The starting design is a nanobody modelled against a cupin domain-containing protein from Streptomyces.

Target: MTTDIARLVQAQRFEPVGHHDVGPVHLFGGERYDGAVTVALSHYLPGGRADMSPVPAETLYLVLTGTLTLTDADGRTETLNTLDGARLTSGTPRSVENRTNLPASMLVIRPNPAAPNPAAPSAGTPDVRP

Starting nanobody: QVQLQESGGGLVQTGGSLRLSCKASGRTSNIQVMAWSRQAPGKQREFVASIRFGDGKTYYSGSVKGRFTVSRDNAKETVYLQMNDLKPEDSAVYYCAALGPRLSGDPNEKIAYWGRGTQVTVSS

Here is the predicted structure of the unmutated complex.
């Protein structure tokens, strides 16, 4: 079959480090996923947050419901309302917080490259190549 | 999987300097960013600095900008954190992280690996 359907009721949860009261699930991602792009759906409870950390790759945020505050490393904020989005280039530090009394949800979209190759050892370690 | 080893922590007086190192080994080809975070007792882990591998762009939290410098050895997967003008509030365990999409062959892996940390203590 050439069409892959993501069903939210079957989506696998995951728990990223530095996230508090955030419930992300893989819509297109997770084990055995081989597509070029991952899509996660993150649910933010009131007061939920992702701590300041660089994004691991170019990242698109798209708020589906509610309102989220995006904060950069200098403390500047942007308020993302429903259907607003943000593009963060690889390595851009950000935090995300639901500062409202209502739940919020957001898509997180990233590239999905091939699995990494075994790294060459550092100097002083034998170099073993497959 | 990616292994991270921090070094260079220790005790230093206010106003002093330390240089931390972090070496990444293992499956490093998808690493796009290496970063430093820190955690003081009773506080949440906070972002300190990061460096992007593709072009060397650096980022700093406001609390360390102008005092700390992150850098990378281009020949190795090693990053450094030069910490100058240290203050007691900089006392923390400093953690190195390697970030990127799909850092391992297991897609359920987190998009980041963290080291065990190195203690920095700044005395008055």
């Amino acid at each position: 079959m050439t069409t892959d359907i993501a069903r939210l009721v079957q989506a696998q949860r995951f728990e990223p480090v530095g996230h508090h009261d955030v419930g992300p699930v893989h819509l297109f991602g997770g084990e055995r996923y081989d597509g070029a792009v991952t899509v996660a759906l993150s649910h933010y409870l009131p007061g939920g947050r992702a701590d300041m950390s660089p994004v691991p790759a170019e990242t698109l945020y798209l708020v589906l419901t509610g309102t989220l505050t995006l904060t950069d490393a200098d403390g500047r904020t942007e308020t993302l309302n429903t259907l607003d989005g943000a593009r963060l280039t690889s390595g851009t530090p950000r935090s995300v917080e639901n500062r409202t009394n209502l739940p919020a949800s957001m898509l997180v979209i990233r590239p999905n490259p091939a699995a990494p190759n075994p790294a060459a050892p550092s100097a002083g370690t034998p170099d073993v190549r497959p | 999987q990616v292994q991270l080893q921090e070094s260079g922590g220790g005790l230093v007086q206010t106003g002093g300097s330390l240089r931390l190192s972090c070496k990444a080994s293992g499956r490093t080809s998808n690493i796009q960013v290496m970063a430093w975070s820190r955690q003081a007792p009773g506080k949440q882990r906070e972002f300190v600095a990061s460096i992007r591998f593709g072009d060397g762009k650096t980022y700093y939290s406001g609390s360390v900008k102008g005092r700390f410098t992150v850098s990378r050895d281009n020949a190795k997967e090693t990053v450094y954190l030069q910490m100058n003008d240290l203050k007691p509030e900089d006392s923390a365990v400093y953690y190195c992280a390697a970030l990127g999409p799909r850092l391992s062959g297991d897609p359920n892996e987190k998009i980041a690996y963290w080291g065990r940390g190195t203690q920095v203590t700044v005395s008055s």

Residues are numbered sequentially along each chain, not by an antibody scheme. The binder's CDR1 lies along target residues 114 to 119 and reaches Pro54. CDR2 covers target Thr89 to Pro93, while CDR3 meets target Pro54, Pro56, Pro113, Gly30 and Glu31. All structures and outcomes here are computed, with no binding measurements behind them. Each variant makes swaps in the binder and is compared with the baseline, the best design so far.

True or false: Arg27Leu, Ser29Thr and Asn30Asp would together favor binding.

False; they are predicted to disfavor it. In CDR1, Arg27 and Asn30 rest on target Pro116, and Ser29 and Asn30 hydrogen-bond to the backbone of target Asn117 and Ala114. The pose shifts, and of the replacements only Asp30 keeps steady contact, with target Pro113. The lost hydrogen bonds may contribute.

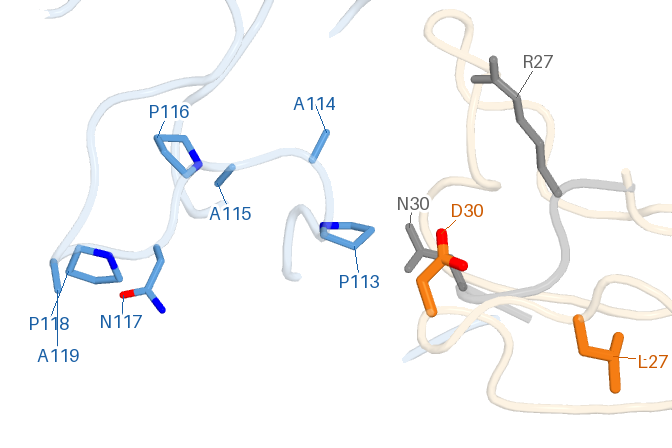
Asn30Asp and Arg27Leu beside target Pro113 to Ala119, with old side chains gray, new ones orange and target residues blue. Here and below, any dashes link polar atoms that lie close in one sampled model; the text counts only contacts that most of the models share.

Do Leu99Tyr, Asn108Val and Lys110Tyr, all in CDR3, reduce binding?

No, predicted binding increases, and this becomes the baseline. Lys110 has no steady partner, but Tyr110 lies against target Pro56, Ala57, Arg110 and Pro113 and hydrogen-bonds to the Pro111 backbone. Tyr99 keeps target Pro54 but loses Pro56, and Val108 leaves target Gly30. Aromatic rings stack well on proline, which may outweigh the CDR1 contacts lost as the pose shifts.

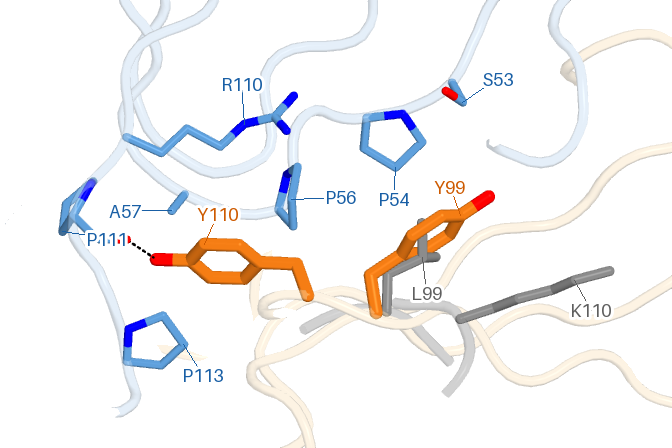
Lys110Tyr and Leu99Tyr near target Pro54, Pro56 and Pro113, with the old binder laid onto the new pose.

What verdict would you give Tyr99Leu, Gly100Arg and Arg102Ala?

Unfavorable; predicted binding goes down. In a shifted pose, Leu99 trades target Pro54 for Pro56 and Val128. Arg100 only grazes target Asp127, and position 102 has no steady contact either way. Losing the ring on Pro54 is a plausible cost.

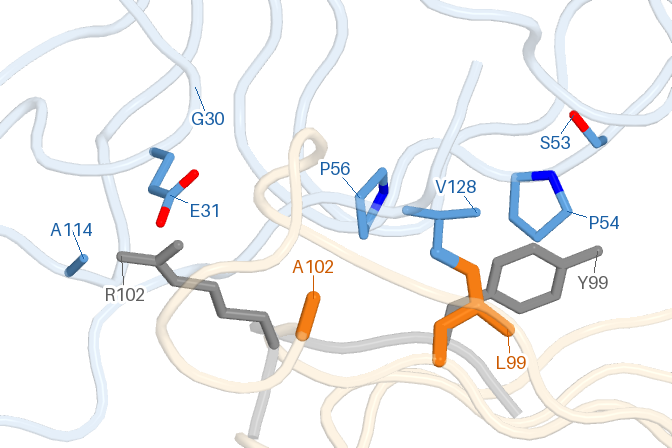
Tyr99Leu and Arg102Ala with target Pro54, Pro56 and Val128.

True or false: Ser50Arg with Tyr99Leu would favor binding.

False; predicted binding falls sharply, and no reliable pose emerges. Ser50 in CDR2 sits just beside target Gly91 and Pro93, where a long, charged arginine may not fit. Tyr99's ring on target Pro54 is also removed.

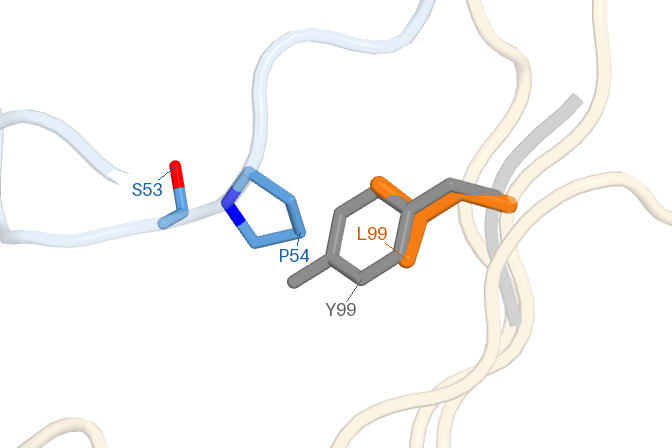
Tyr99Leu near target Ser53 and Pro54, with the variant laid onto the earlier pose.

Do Ser50Leu, Pro101Glu and Tyr110Gly reduce binding?

Yes, the predicted reduction is large, and the binder cannot be placed with confidence. Glycine cannot replace Tyr110's broad contact, glutamate puts a charge where Pro101 meets target Pro113, and position 50 again grows. Any of these could be responsible.

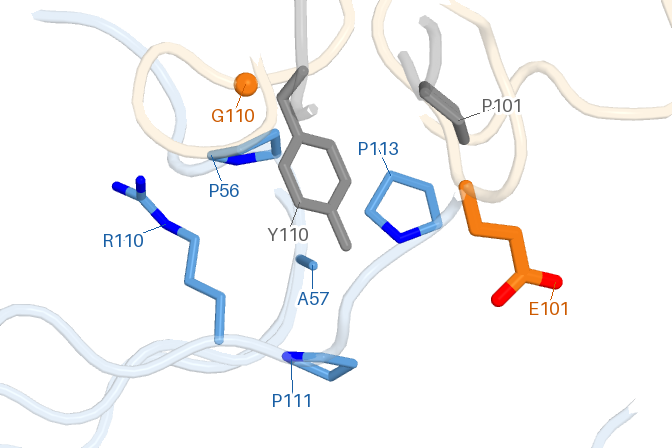
Tyr110Gly and Pro101Glu with target Pro56, Arg110 and Pro113.

What verdict would you give Ala35Lys, Arg52Lys and Glu109Leu?

Strongly unfavorable; predicted binding drops and the pose becomes uncertain. In the baseline, Ala35 touches target Pro54, Arg52 hydrogen-bonds to the target's Ser90 backbone, and Glu109 bonds to its Gly30 backbone. Lysine may be too long and charged for the spot by Pro54, and leucine's side chain cannot hydrogen-bond.

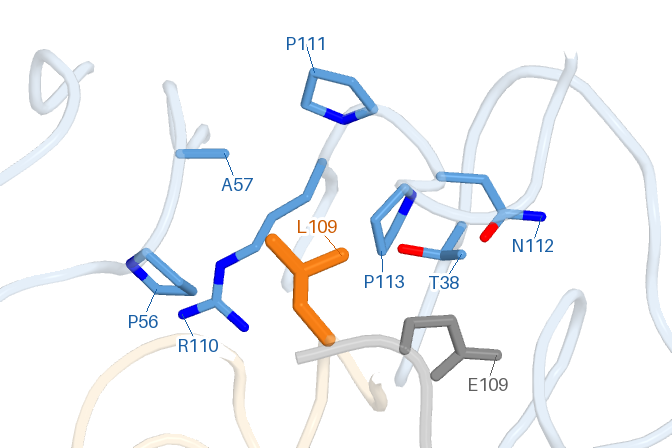
Glu109Leu near target Thr38 and Pro113.

True or false: Arg52Tyr, Tyr59Lys and Glu109Asp would favor binding.

False; the prediction is weaker binding. Tyr52 touches target Ser90 without arginine's hydrogen bond. Tyr59 spans target Gly91, Thr92 and Pro93, whereas Lys59 reaches only Pro93. Asp109 keeps the bond to target Gly30 but loses Pro113. The reduced CDR2 coverage may matter most.

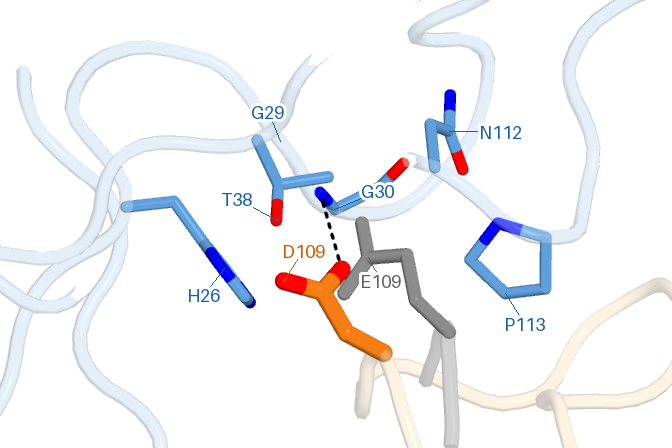
Glu109Asp near target Gly30, Thr38 and Pro113.

Do Arg52Asn, Tyr59Arg and Tyr110Gly reduce binding?

Yes, predicted binding declines. Asn52 preserves the bond to target Ser90, but Arg59 retains only target Pro93, and Gly110 merely brushes target Pro56. The shifted pose adds contacts elsewhere, apparently too little to replace the tyrosine rings.

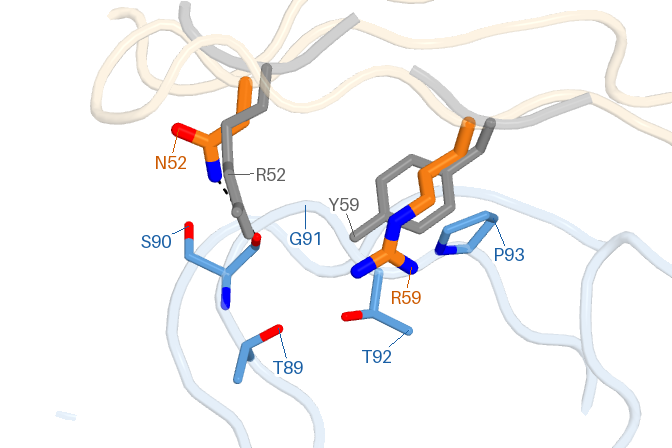
Tyr59Arg and Arg52Asn along target Thr89 to Pro93.

What verdict would you give Arg52Pro, Tyr59His and Ala112Glu?

Favorable; predicted binding goes up, and these swaps join the baseline. Pro52 rests on target Ser90, while His59 takes over the hydrogen bond to that backbone and still covers Gly91 to Pro93. Histidine seems to suit this stretch by being both flat and polar. Glu112 reaches target Val17, where alanine had no steady contact. The pose shifts, and Ser50 bonds to the target's Gly91 backbone.

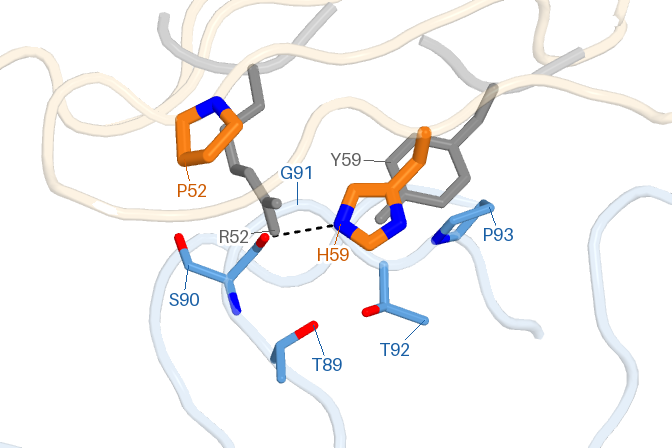
Tyr59His and Arg52Pro along target Thr89 to Pro93.

True or false: Val33Ile, His59Leu and Tyr110Met would favor binding.

False; predicted binding is much weaker, with no dependable pose. Val33 nestles among target Pro54, Pro56 and Gly91, where isoleucine may crowd. The other swaps remove the rings facing target Thr92 and Pro56, suggesting that hydrophobic bulk alone is insufficient.

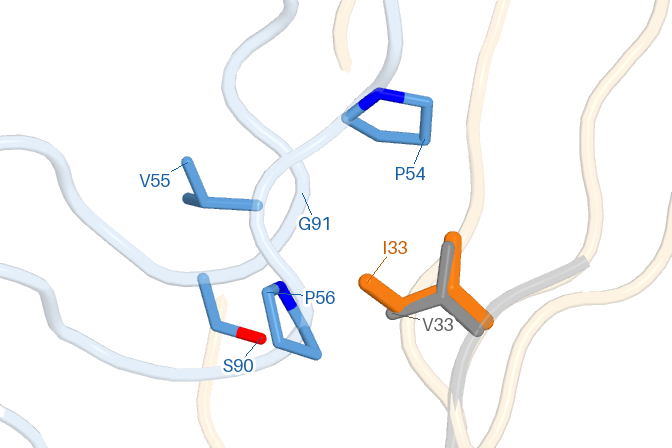
Val33Ile near target Pro54, Pro56 and Gly91.

Do Pro52Leu, His59Gln and Asp106Thr reduce binding?

Yes, predicted binding falls steeply. Leu52 still touches target Ser90, and position 106 still skims target Glu31. Gln59, however, keeps only target Pro93 and loses the Ser90 bond, while Ser50 leaves target Gly91 as the pose shifts. This again points to the value of a ring at 59.

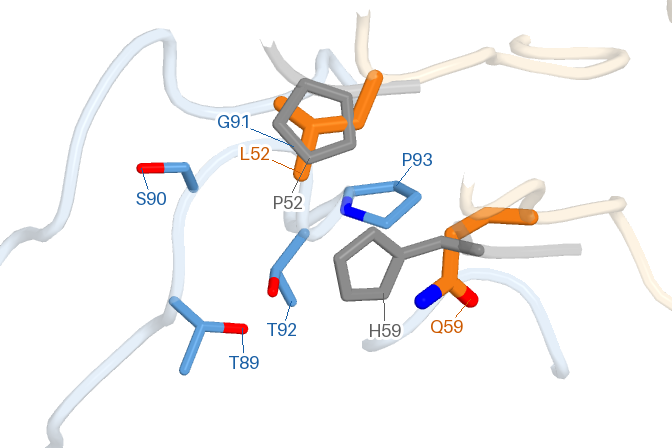
His59Gln and Pro52Leu along target Thr89 to Pro93.

What verdict would you give Pro101Phe, Asp106Thr and Pro107Val?

Neutral; predicted binding is about flat, and the baseline stays. Phe101 meets target Pro113 as proline does. Positions 106 and 107 previously make only glancing contact; now Thr106 bonds to the target's Arg32 backbone and Val107 presses on its Gly30 and Glu31. Glu109 leaves target Phe14, possibly offsetting these gains.

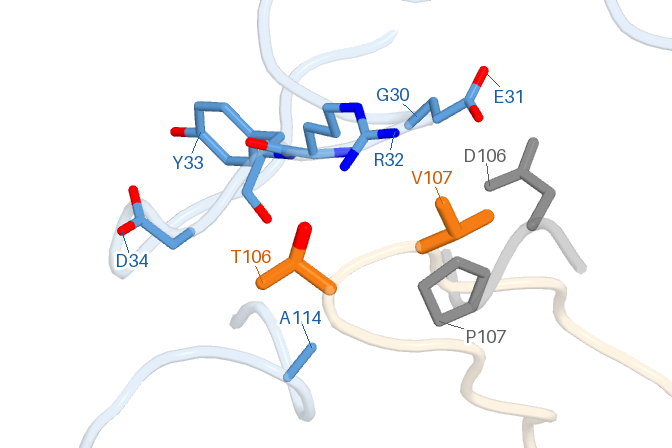
Asp106Thr and Pro107Val near target Gly30 to Arg32, with the old binder laid onto the new pose.

True or false: Pro107Leu, Glu109Gly and Glu112Tyr would favor binding.

False; a large loss is predicted. The pose moves, and Leu107 only grazes target Phe14 and His26. Gly109 loses glutamate's contact with Phe14, and Tyr112 meets target Ser53 instead of Val17. Glycine may also loosen CDR3 next to Tyr110.

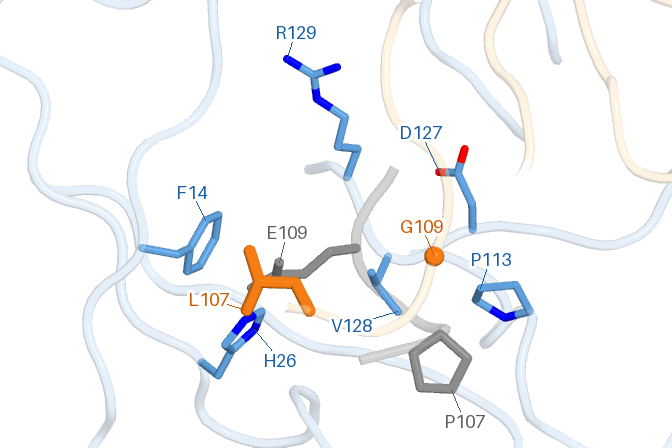
Pro107Leu and Glu109Gly with target Phe14, His26 and Pro113, the old binder laid onto the new pose.

Do Asp106His and Pro107Tyr reduce binding?

No, predicted binding roughly holds, and the baseline is kept. His106 brushes target Arg32 instead of Glu31, and Tyr107 sits more fully on target Gly30 and Glu31. Extra contact on this loop seems to add little.

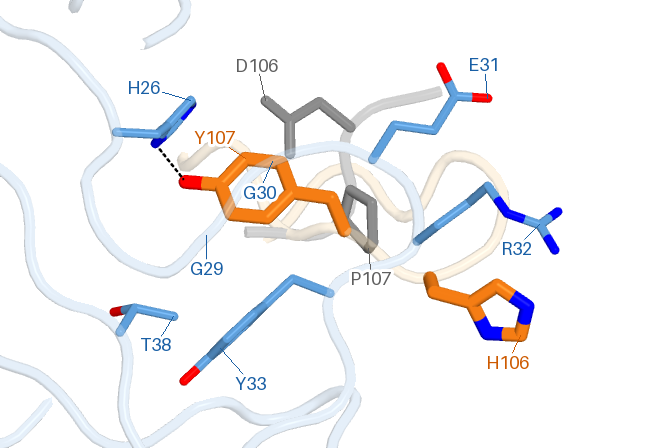
Pro107Tyr and Asp106His near target Gly30 to Arg32.

What verdict would you give Glu109Asp and Ile111Phe?

Favorable; predicted binding rises, and both swaps are kept. The local contacts do not explain why: Asp109 touches target Phe14 as glutamate does, and neither residue at 111 has steady target contact. His59 exchanges its Ser90 bond for bonds to target Thr89 and Thr92, so the effect may be indirect. Glu109Asp also appears in an earlier losing variant, so it cannot be credited alone.

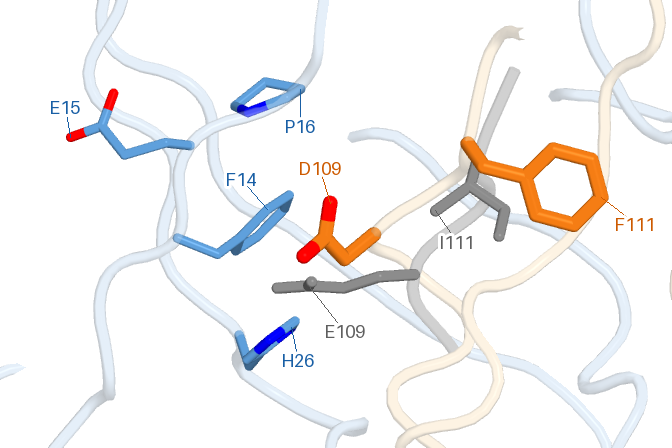
Glu109Asp and Ile111Phe with target Phe14, Pro16 and His26.

This variant is the best overall, with a confidently modelled interface and predicted binding far above the start. It carries Arg52Pro, Tyr59His, Leu99Tyr, Asn108Val, Glu109Asp, Lys110Tyr, Ile111Phe and Ala112Glu.

Final nanobody: QVQLQESGGGLVQTGGSLRLSCKASGRTSNIQVMAWSRQAPGKQREFVASIPFGDGKTHYSGSVKGRFTVSRDNAKETVYLQMNDLKPEDSAVYYCAAYGPRLSGDPVDYFEYWGRGTQVTVSS

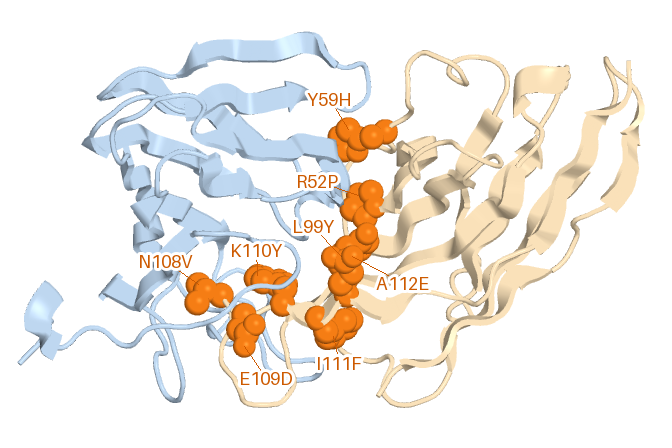
The whole final complex, with the target pale blue, the binder pale orange and side chains that differ from the start as orange spheres.

The predictions favor rings against this proline-rich target, though no swap is tested alone. Binder Tyr99 covers target Pro54, Tyr110 covers target Pro56 and Arg110, and proline or phenylalanine at 101 meets target Pro113. Along target Thr89 to Pro93, they favor a hydrogen-bonding ring at binder position 59, with histidine and a compact Pro52 in the best design. Binder Val33, Ala35 and Ser50 appear best left small, while Asp109 and Glu112 reach target Phe14 and Val17.

The predictions disfavor variants that replace the rings at 59, 99 or 110 with flexible chains, enlarge 33, 35 or 50, or put glycine at 109 or 110. Binder positions 106 and 107 accept several side chains, but added contact with the target's Gly30 to Arg32 loop brings no clear predicted gain.